Target, myelin P2 protein from Armadillidium nasatum: MSKILGSYVLETSHNFDEFMKALGVGLVTRKLANATSPTIIFTEKDGVYNMKTVSTVKSYDISFKIGVEFDELASDGRKCKTTFTKDGDNKLIQVQKAENGKDAKYVREFTDTHLNLSCECDGVECKRTYKRKD

Starting binder: DEFERELEAMDDIEKVLEVLEFLIQQIQLEIQALSAEVEDEEERRRLRRDRRAIRRIIRGAFRFARRAARRESGPARRKLRRFARILQRFLRRL

This is the structural model for those sequences.
């Protein structure tokens, strides 16, 4: 996981509003989320990863082990059974099986300069890029 | 503005009132962070950008609430006028 750890600042966002609509996110929450530029921070200790998302209006983090399903309270309020898996050294795949909402899948590709995020729900795809800060 | 247009498209005044009230509640929770001074230049640029975007949302809601108050009466008008005053105060702080 050499390329995953670090801090990433939002650079571009495409179709995020439509993705959030597909998830069932309300109008106000979508407008506020679209208005802010989060930073994502990945750390790891003893096989436990932490993904922290920090924005002007919200801070949210989760901890996980690769391949181990856990209970996630998603930032949008969905209660999910969530698993993170790896694809090689540079991709992290998050699958959310929602208990009270729509399932979602996130594919994060890490490069030396960027994190490329693909979000999918009900056939609606969003793409966001983050610039590596450190 | 897109948020203002979405509010105008709603046919149900009670849902509009709920949306405006929820927006106000969310902004009230975060007003301090949104108006903060920060030292880091990159973080300062991000905060200014976010603040500008959120100001546009608030201004659209303010314009809508003022116009809708002229078209409504009774309790709905009173709520819209109160919401407009609160939204205006947010704009002054941001």
């Amino acid at each position: 996981m050499s390329k995953i750890l670090g801090s990433y600042v939002l650079e571009t966002s495409h179709n995020f509003d439509e993705f959030m609509k597909a998830l069932g996110v309300g109008l106000v929450t979508r407008k506020l989320a679209n208005a802010t530029s989060p930073t994502i921070i990945f750390t790891e200790k003893d096989g436990v990863y932490n993904m922290k998302t920090v924005s002007t209006v919200k801070s949210y983090d989760i901890s996980f082990k690769i391949g181990v399903e856990f209970d996630e309270l998603a930032s949008d309020g969905r209660k999910c059974k969530t698993t993170f898996t790896k694809d090689g050294d540079n991709k992290l795949i998050q699958v959310q099986k929602a208990e009270n909402g729509k399932d979602a899948k996130y594919v994060r590709e890490f490069t030396d300069t960027h994190l490329n995020l693909s979000c999918e729900c009900d056939g609606v795809e969003c793409k966001r890029t983050y610039k590596r800060k450190d | 503005d897109e948020f203002e247009r979405e509010l105008e498209a709603m046919d149900d005044i009670e849902k509009v009132l709920e949306v405006l009230e929820f927006l106000i509640q969310q902004i009230q929770l975060e007003i301090q962070a949104l108006s903060a001074e920060v030292e880091d230049e990159e973080e300062r640029r991000r905060l200014r950008r976010d603040r500008r975007a959120i100001r546009r949302i608030i201004r659209g809601a303010f314009r809508f609430a003022r116009r809708a108050a002229r078209r409504e009466s009774g309790p709905a008008r009173r709520k819209l006028r109160r919401f407009a005053r609160i939204l205006q105060r947010f704009l002054r702080r941001l």

The site combined a helical stretch of the target, including Leu27, Val28, Arg30, Lys31, Leu32 and Ala35, with loop residues Thr36, Ser37, Thr56 and Val57. The binder's first helix lay against Leu27 and the basic residues, its second against Val28, Leu32 and the Thr56 loop, and its third ran from Lys31 to Ser37.

All structures and effects here were computed, not measured. Each round applied swaps to the parent sequence, meaning the best design so far.

## Round 1: positions 3 and 34

F3V with L34N was predicted to bind far worse. The binder's Phe3 had rested on the target's Leu27 and Lys31, and Leu34 on Thr56. The variant had no reliable pose, so its contacts were unknown, but shorter valine and polar asparagine may have weakened the packing at both ends of the site.

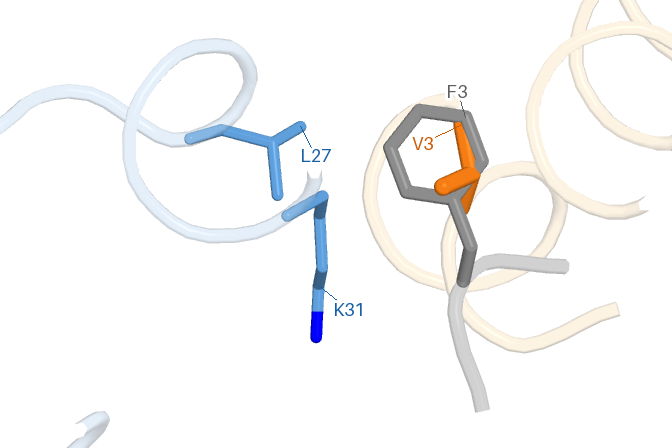
F3V beside the target's Leu27 and Lys31, with the old side chain gray, the new one orange and target residues blue. In every panel, a dashed line is a polar contact in that particular model; the discussion ignores those that don't recur across predictions.

## Round 2: positions 6 and 46

The calculation strongly disfavored E6K with R46N. The binder's Glu6 had touched the target's Leu27 and formed salt bridges with Arg30 and Lys31, while Arg46 had hydrogen-bonded to the Ser37 backbone. No dependable pose emerged. Lysine would face like charges here, and asparagine might fall short of the loop.

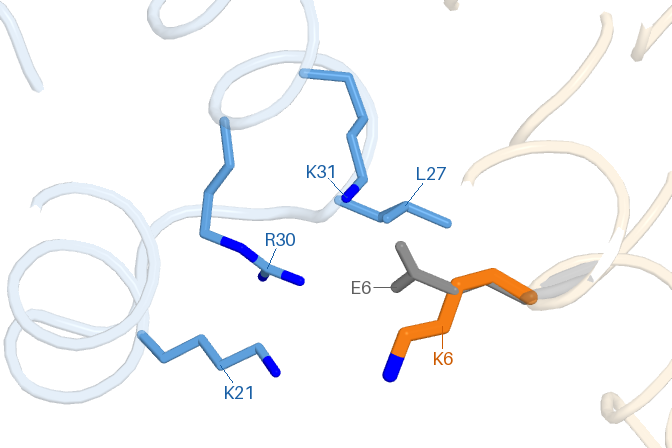
E6K overlaid on the parent's pose, near the target's Leu27, Arg30 and Lys31.

## Round 3: positions 3, 19, 42 and 57

Together, F3Y, V19M, E42T and I57Y were predicted to be very damaging, and the binder could not be placed with confidence. Its Phe3 and Ile57 had both packed against the target's Lys31, so paired tyrosines may have crowded that spot. Threonine also removed the charge behind Glu42's salt bridge to the target's Lys133.

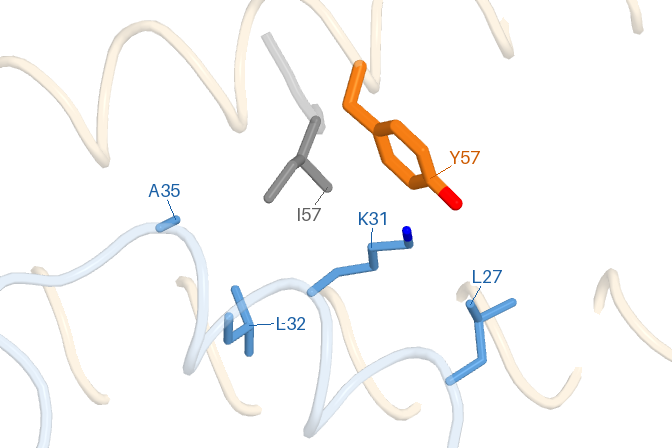
I57Y overlaid on the parent's pose, among the target's Leu27, Lys31, Leu32 and Ala35.

## Round 4: positions 3 and 34

With F3K and L34Y, the modelled interaction got much weaker. The pose was uncertain, but lysine would bring a positive charge to the target's Leu27 and Lys31, where a neutral ring had sat. Tyrosine may also have been too bulky for Leu34's place against the target's Thr56.

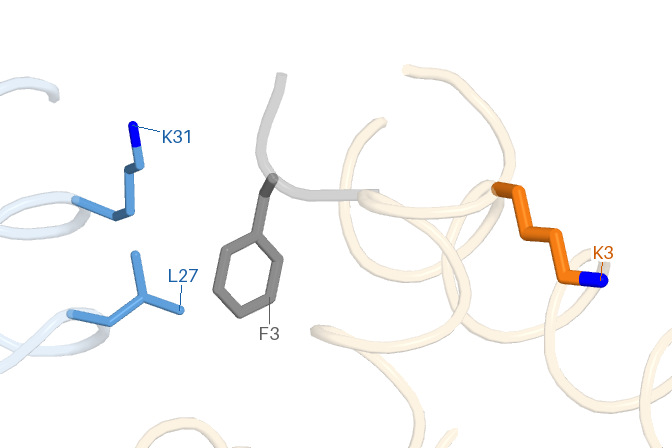
F3K overlaid on the parent's pose, beside the target's Leu27 and Lys31.

## Round 5: positions 3, 22, 23 and 50

F3L, F22T, L23W and D50S were predicted to weaken binding sharply, leaving no trustworthy pose. The binder's Phe22 and Leu23 had shared the target's Val28, and Asp50 had hydrogen-bonded to Ser37 and Thr56. Reshaping that hydrophobic contact or losing the acid could have been responsible.

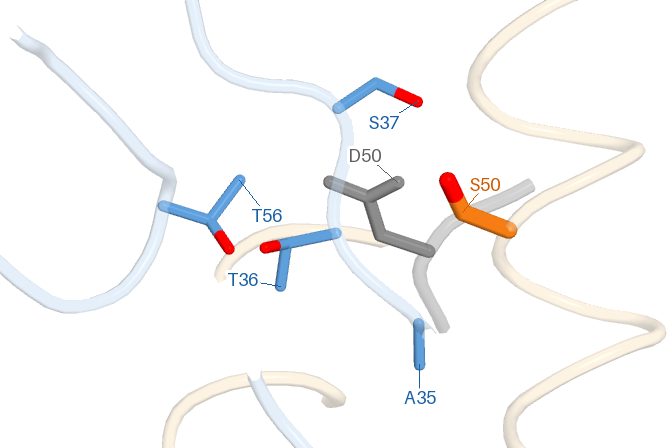
D50S near the target's Ala35, Thr36, Ser37 and Thr56.

## Round 6: positions 6, 23, 26 and 30

The combination of E6Q, L23Y, Q26E and E30L was heavily disfavored by the calculation, with no settled pose. Neutral glutamine could not reproduce Glu6's salt bridges. The other swaps altered the second helix where it had met the target's Val28, Leu32 and Val57, so the cause remained open.

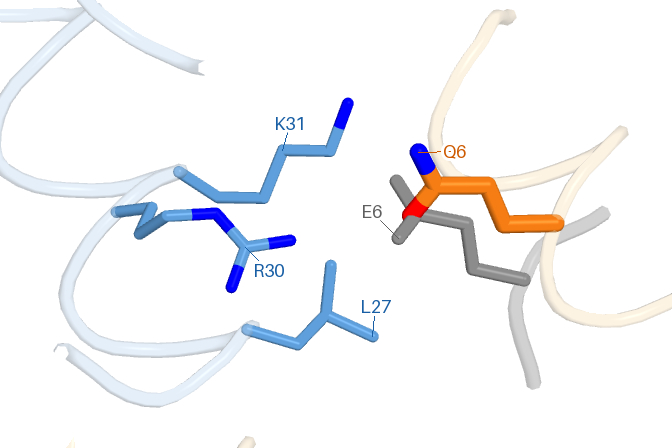
E6Q beside the target's Leu27, Arg30 and Lys31.

## Round 7: positions 2 and 6

E2K with E6I was predicted to bind much worse. The binder's Ile6 still packed against the target's Leu27, but Lys2 found no lasting partner, and the salt bridges from both positions vanished. Hydrogen bonds to the target's Ser37 were lost too, although Arg46 gained one to Thr39. Pairing with the basic residues apparently mattered more than relieving Glu2's repulsion from the target's Asp17.

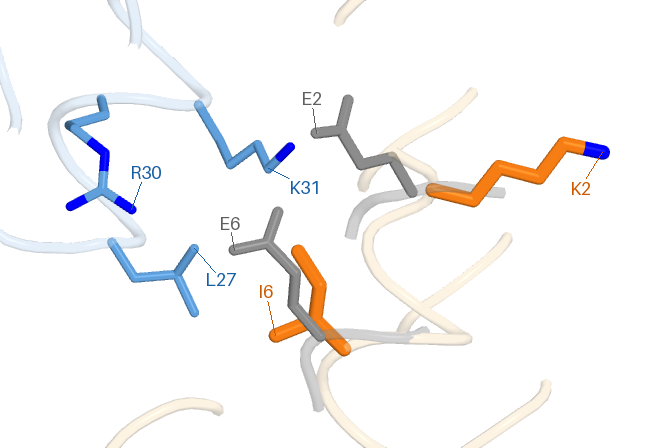
E6I and E2K, with the target's Leu27, Arg30 and Lys31.

## Round 8: positions 3 and 46

A large loss of binding was predicted for F3W with R46E. Without a reliable pose, the reasons were conjectural. Tryptophan may have overfilled Phe3's place, and glutamate could not donate the hydrogen bond that Arg46 had made to the target's Ser37 backbone.

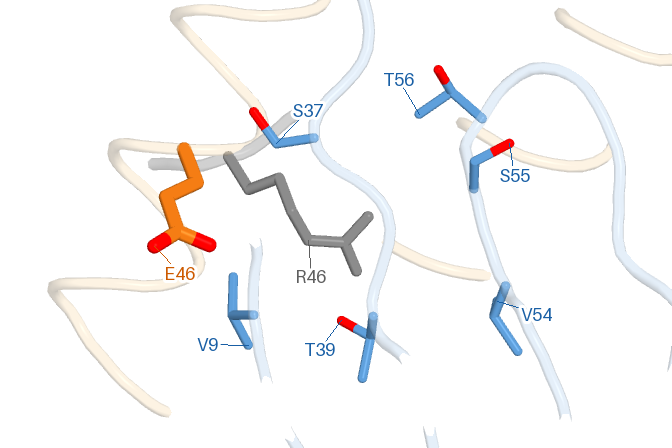
R46E near the target's Val9, Ser37, Thr39 and Thr56.

## Round 9: positions 26 and 50

Q26L with D50Q was predicted to weaken binding. The binder's Leu26 preserved the packing on the target's Leu32. Gln50 kept Thr36 and a hydrogen bond to Thr56 but let go of Ser37, and Arg46 lost its backbone bond there while picking up Val9. The looser hold on Ser37 was a plausible cause.

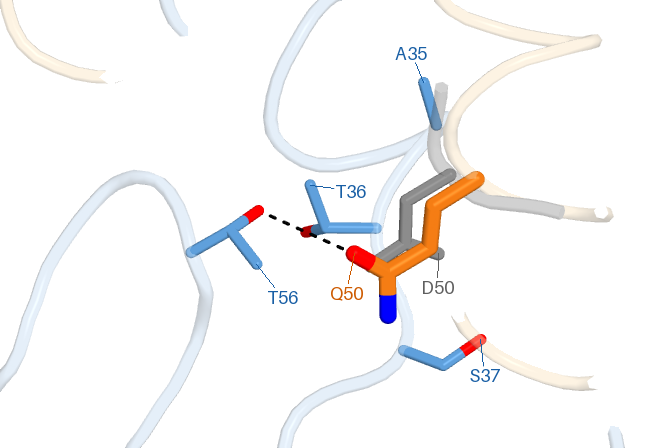
D50Q among the target's Ala35, Thr36, Ser37 and Thr56.

## Round 10: positions 49 and 54

The modelled interaction got weaker with R49K and I54M. The binder's Arg49 had hydrogen-bonded to the target's Ser37, which the shorter lysine only grazed. Met54 leaned on Leu32, whereas Ile54 had covered Ala35. Either change could have been costly.

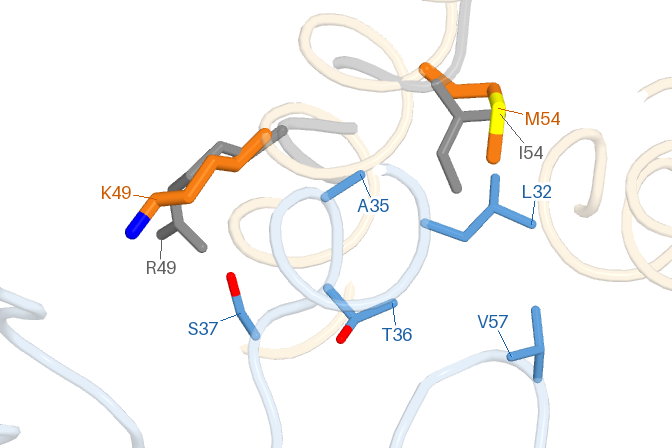
I54M and R49K, with the target's Leu32, Ala35 and Ser37.

## Round 11: positions 27 and 54

I27S with I54V was disfavored by the calculation. The binder's residue 27 remained marginal to the interface, while Val54, like methionine before it, traded the target's Ala35 for Leu32. Ala33 gained the target's Thr56, but Glu6, Gln26 and Asp50 each lost an interaction, suggesting that the helices had shifted.

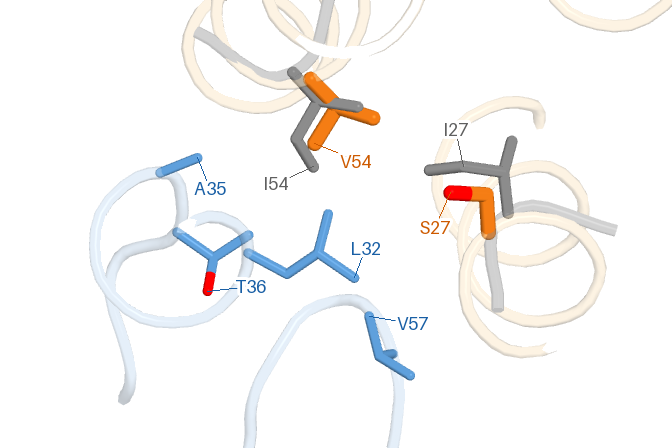
I54V and I27S, with the target's Leu32, Ala35, Thr36 and Val57.

## Round 12: positions 3, 46, 49 and 50

F3D, R46H, R49S and D50G were predicted to be severely damaging, and no credible pose was found. These swaps replaced the binder's hydrogen-bonding partners for the target's Ser37 and put a charge where Phe3 had covered Leu27. Glycine may also have destabilized the third helix.

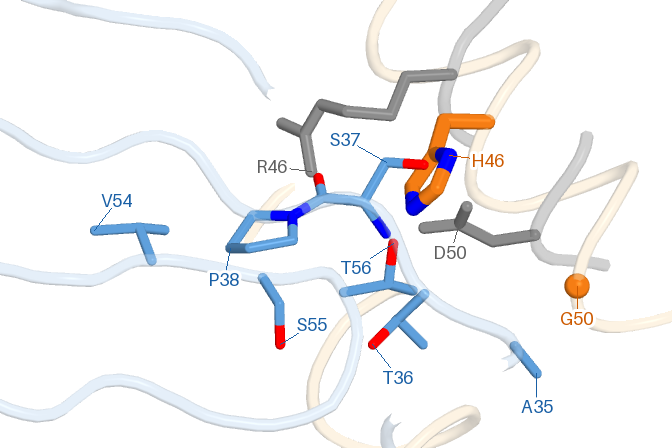
D50G and R46H overlaid on the parent's pose, near the target's Thr36, Ser37 and Thr56.

## Round 13: positions 22 and 50

F22E with D50E was predicted to strengthen binding, and this variant became the parent sequence. The binder's Glu22 still packed against the target's Val28. Glu50 gave up the Ser37 side chain but retained its backbone, and added packing and a backbone hydrogen bond at Thr56. Meanwhile, Glu6 lost the target's Leu27 and Arg30, and Arg46 lost its backbone bond.

Glutamine, of similar length, had not bridged the loops this way in round 9. Reach and a carboxylate may both have helped, though F22E could share the credit.

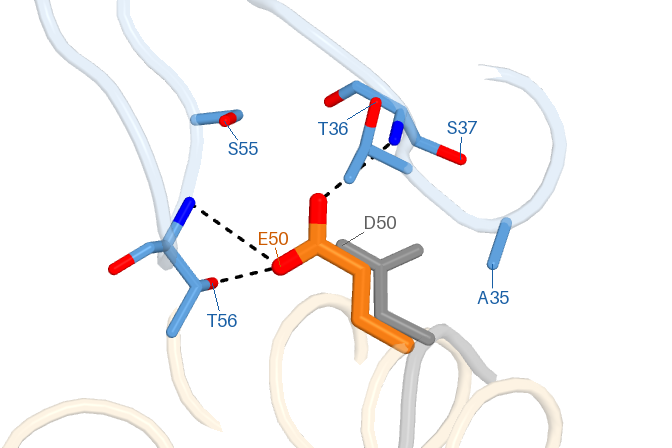
D50E among the target's Thr36, Ser37, Ser55 and Thr56.

## Round 14: positions 6 and 10

Against the new parent sequence, E6V with M10E was predicted to bind far worse, with no dependable pose. The binder's Met10 had lacked a consistent target contact, whereas Glu6 had still paired with the target's Lys31. Losing that salt bridge seemed the likelier explanation.

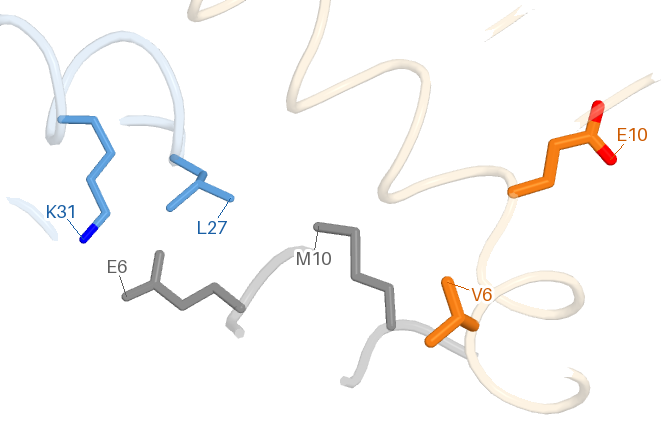
E6V and M10E overlaid on the parent's pose, with the target's Leu27 and Lys31.

## Round 15: positions 3, 19, 30 and 37

The calculation favored F3L, V19N, E30M and E37P, and all were carried forward. The binder's Leu3 maintained the packing on the target's Leu27 and Lys31, and Asn19 settled against Val28. Met30 reached Leu32 as well as Val57, a hydrophobic pair that plausibly suited it better than glutamate. Pro37 stayed clear of the target. Glu6 regained Leu27, although it and Glu2 now sat near the target's like-charged Asp17.

F3L had also appeared in round 5, so its effect evidently depended on, or was outweighed by, the accompanying swaps.

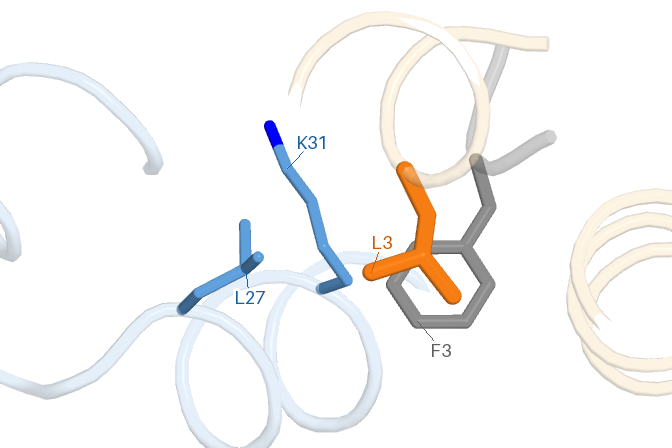
F3L beside the target's Leu27 and Lys31.

## Round 16: positions 23, 47, 50 and 53

L23K, L47Y, E50D and A53F made the modelled interaction much weaker and left the pose unresolved. Lysine put a charge where the binder's Leu23 had met the target's Val28 and Leu32, and phenylalanine may have crowded Ala53's contact with Ala35. Aspartate had been accommodated in the starting design, so it was an unlikely sole cause.

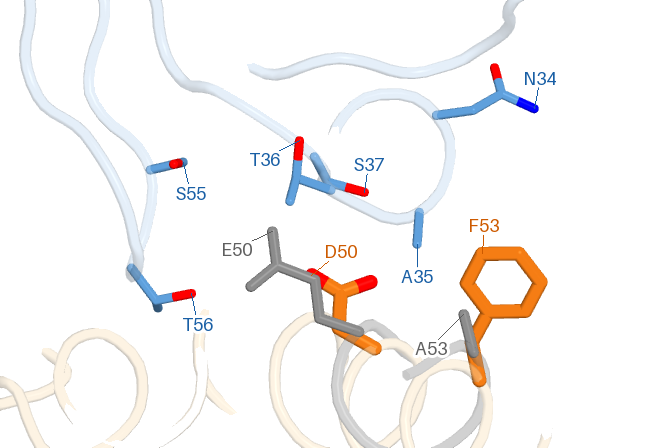
E50D and A53F overlaid on the parent's pose, near the target's Ala35, Thr36, Ser37 and Thr56.

## Round 17: positions 34, 42, 46 and 53

L34Q, E42R, R46K and A53E were predicted to be tolerated, with essentially no change, and the parent sequence was retained. The binder's positions 34 and 42 now contributed little direct contact, and Glu53 still packed against the target's Ala35. Lys46 added hydrogen bonds to Thr39 and the Ser37 backbone, while Glu6 lost a salt bridge to Arg30 but escaped Asp17. Gains and losses may have cancelled.

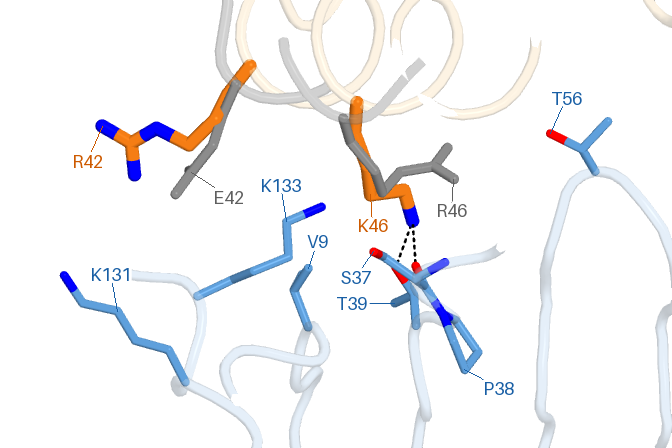
R46K and E42R, with the target's Ser37, Thr39, Lys131 and Lys133.

## What this target wants

The best design came from round 15: DELERELEAMDDIEKVLENLEELIQQIQLMIQALSAPVEDEEERRRLRRERRAIRRIIRGAFRFARRAARRESGPARRKLRRFARILQRFLRRL

It carried F3L, V19N, F22E, E30M, E37P and D50E, and was predicted to bind far better than the starting binder, with a confidently modelled interface.

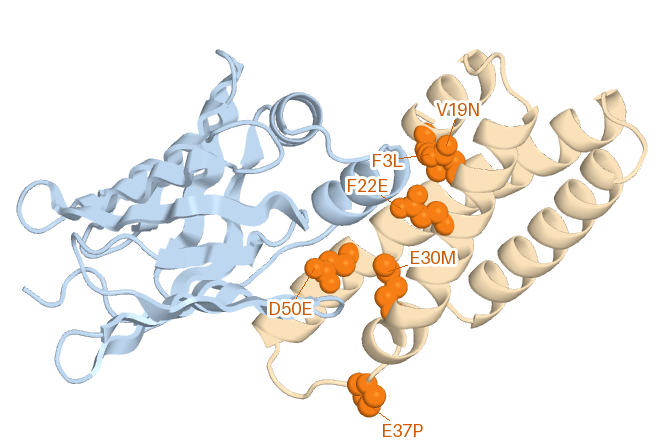
The final complex, with the target pale blue, the binder pale orange and side chains that differ from the start as orange spheres.

Because swaps always came in groups, individual preferences remained inferences. On the binder's first helix, the predictions favored acids at positions 2 and 6 to pair with the target's Lys31 and Arg30, and leucine or phenylalanine at 3 against Leu27. On the second, they favored Leu23 and Met30 over the target's Val28, Leu32 and Val57, while accepting polar residues at 19, 22 and 26.

On the third helix, they favored Glu50 against the target's Thr36 and Ser37 backbone, long basic side chains at 46 and 49, and isoleucines at 54 and 57 against Ala35 and Lys31. The predictions argued against removing the acid at binder position 6 or 50, placing a charge at 3, or putting bulky aromatics at 23, 53 or 57.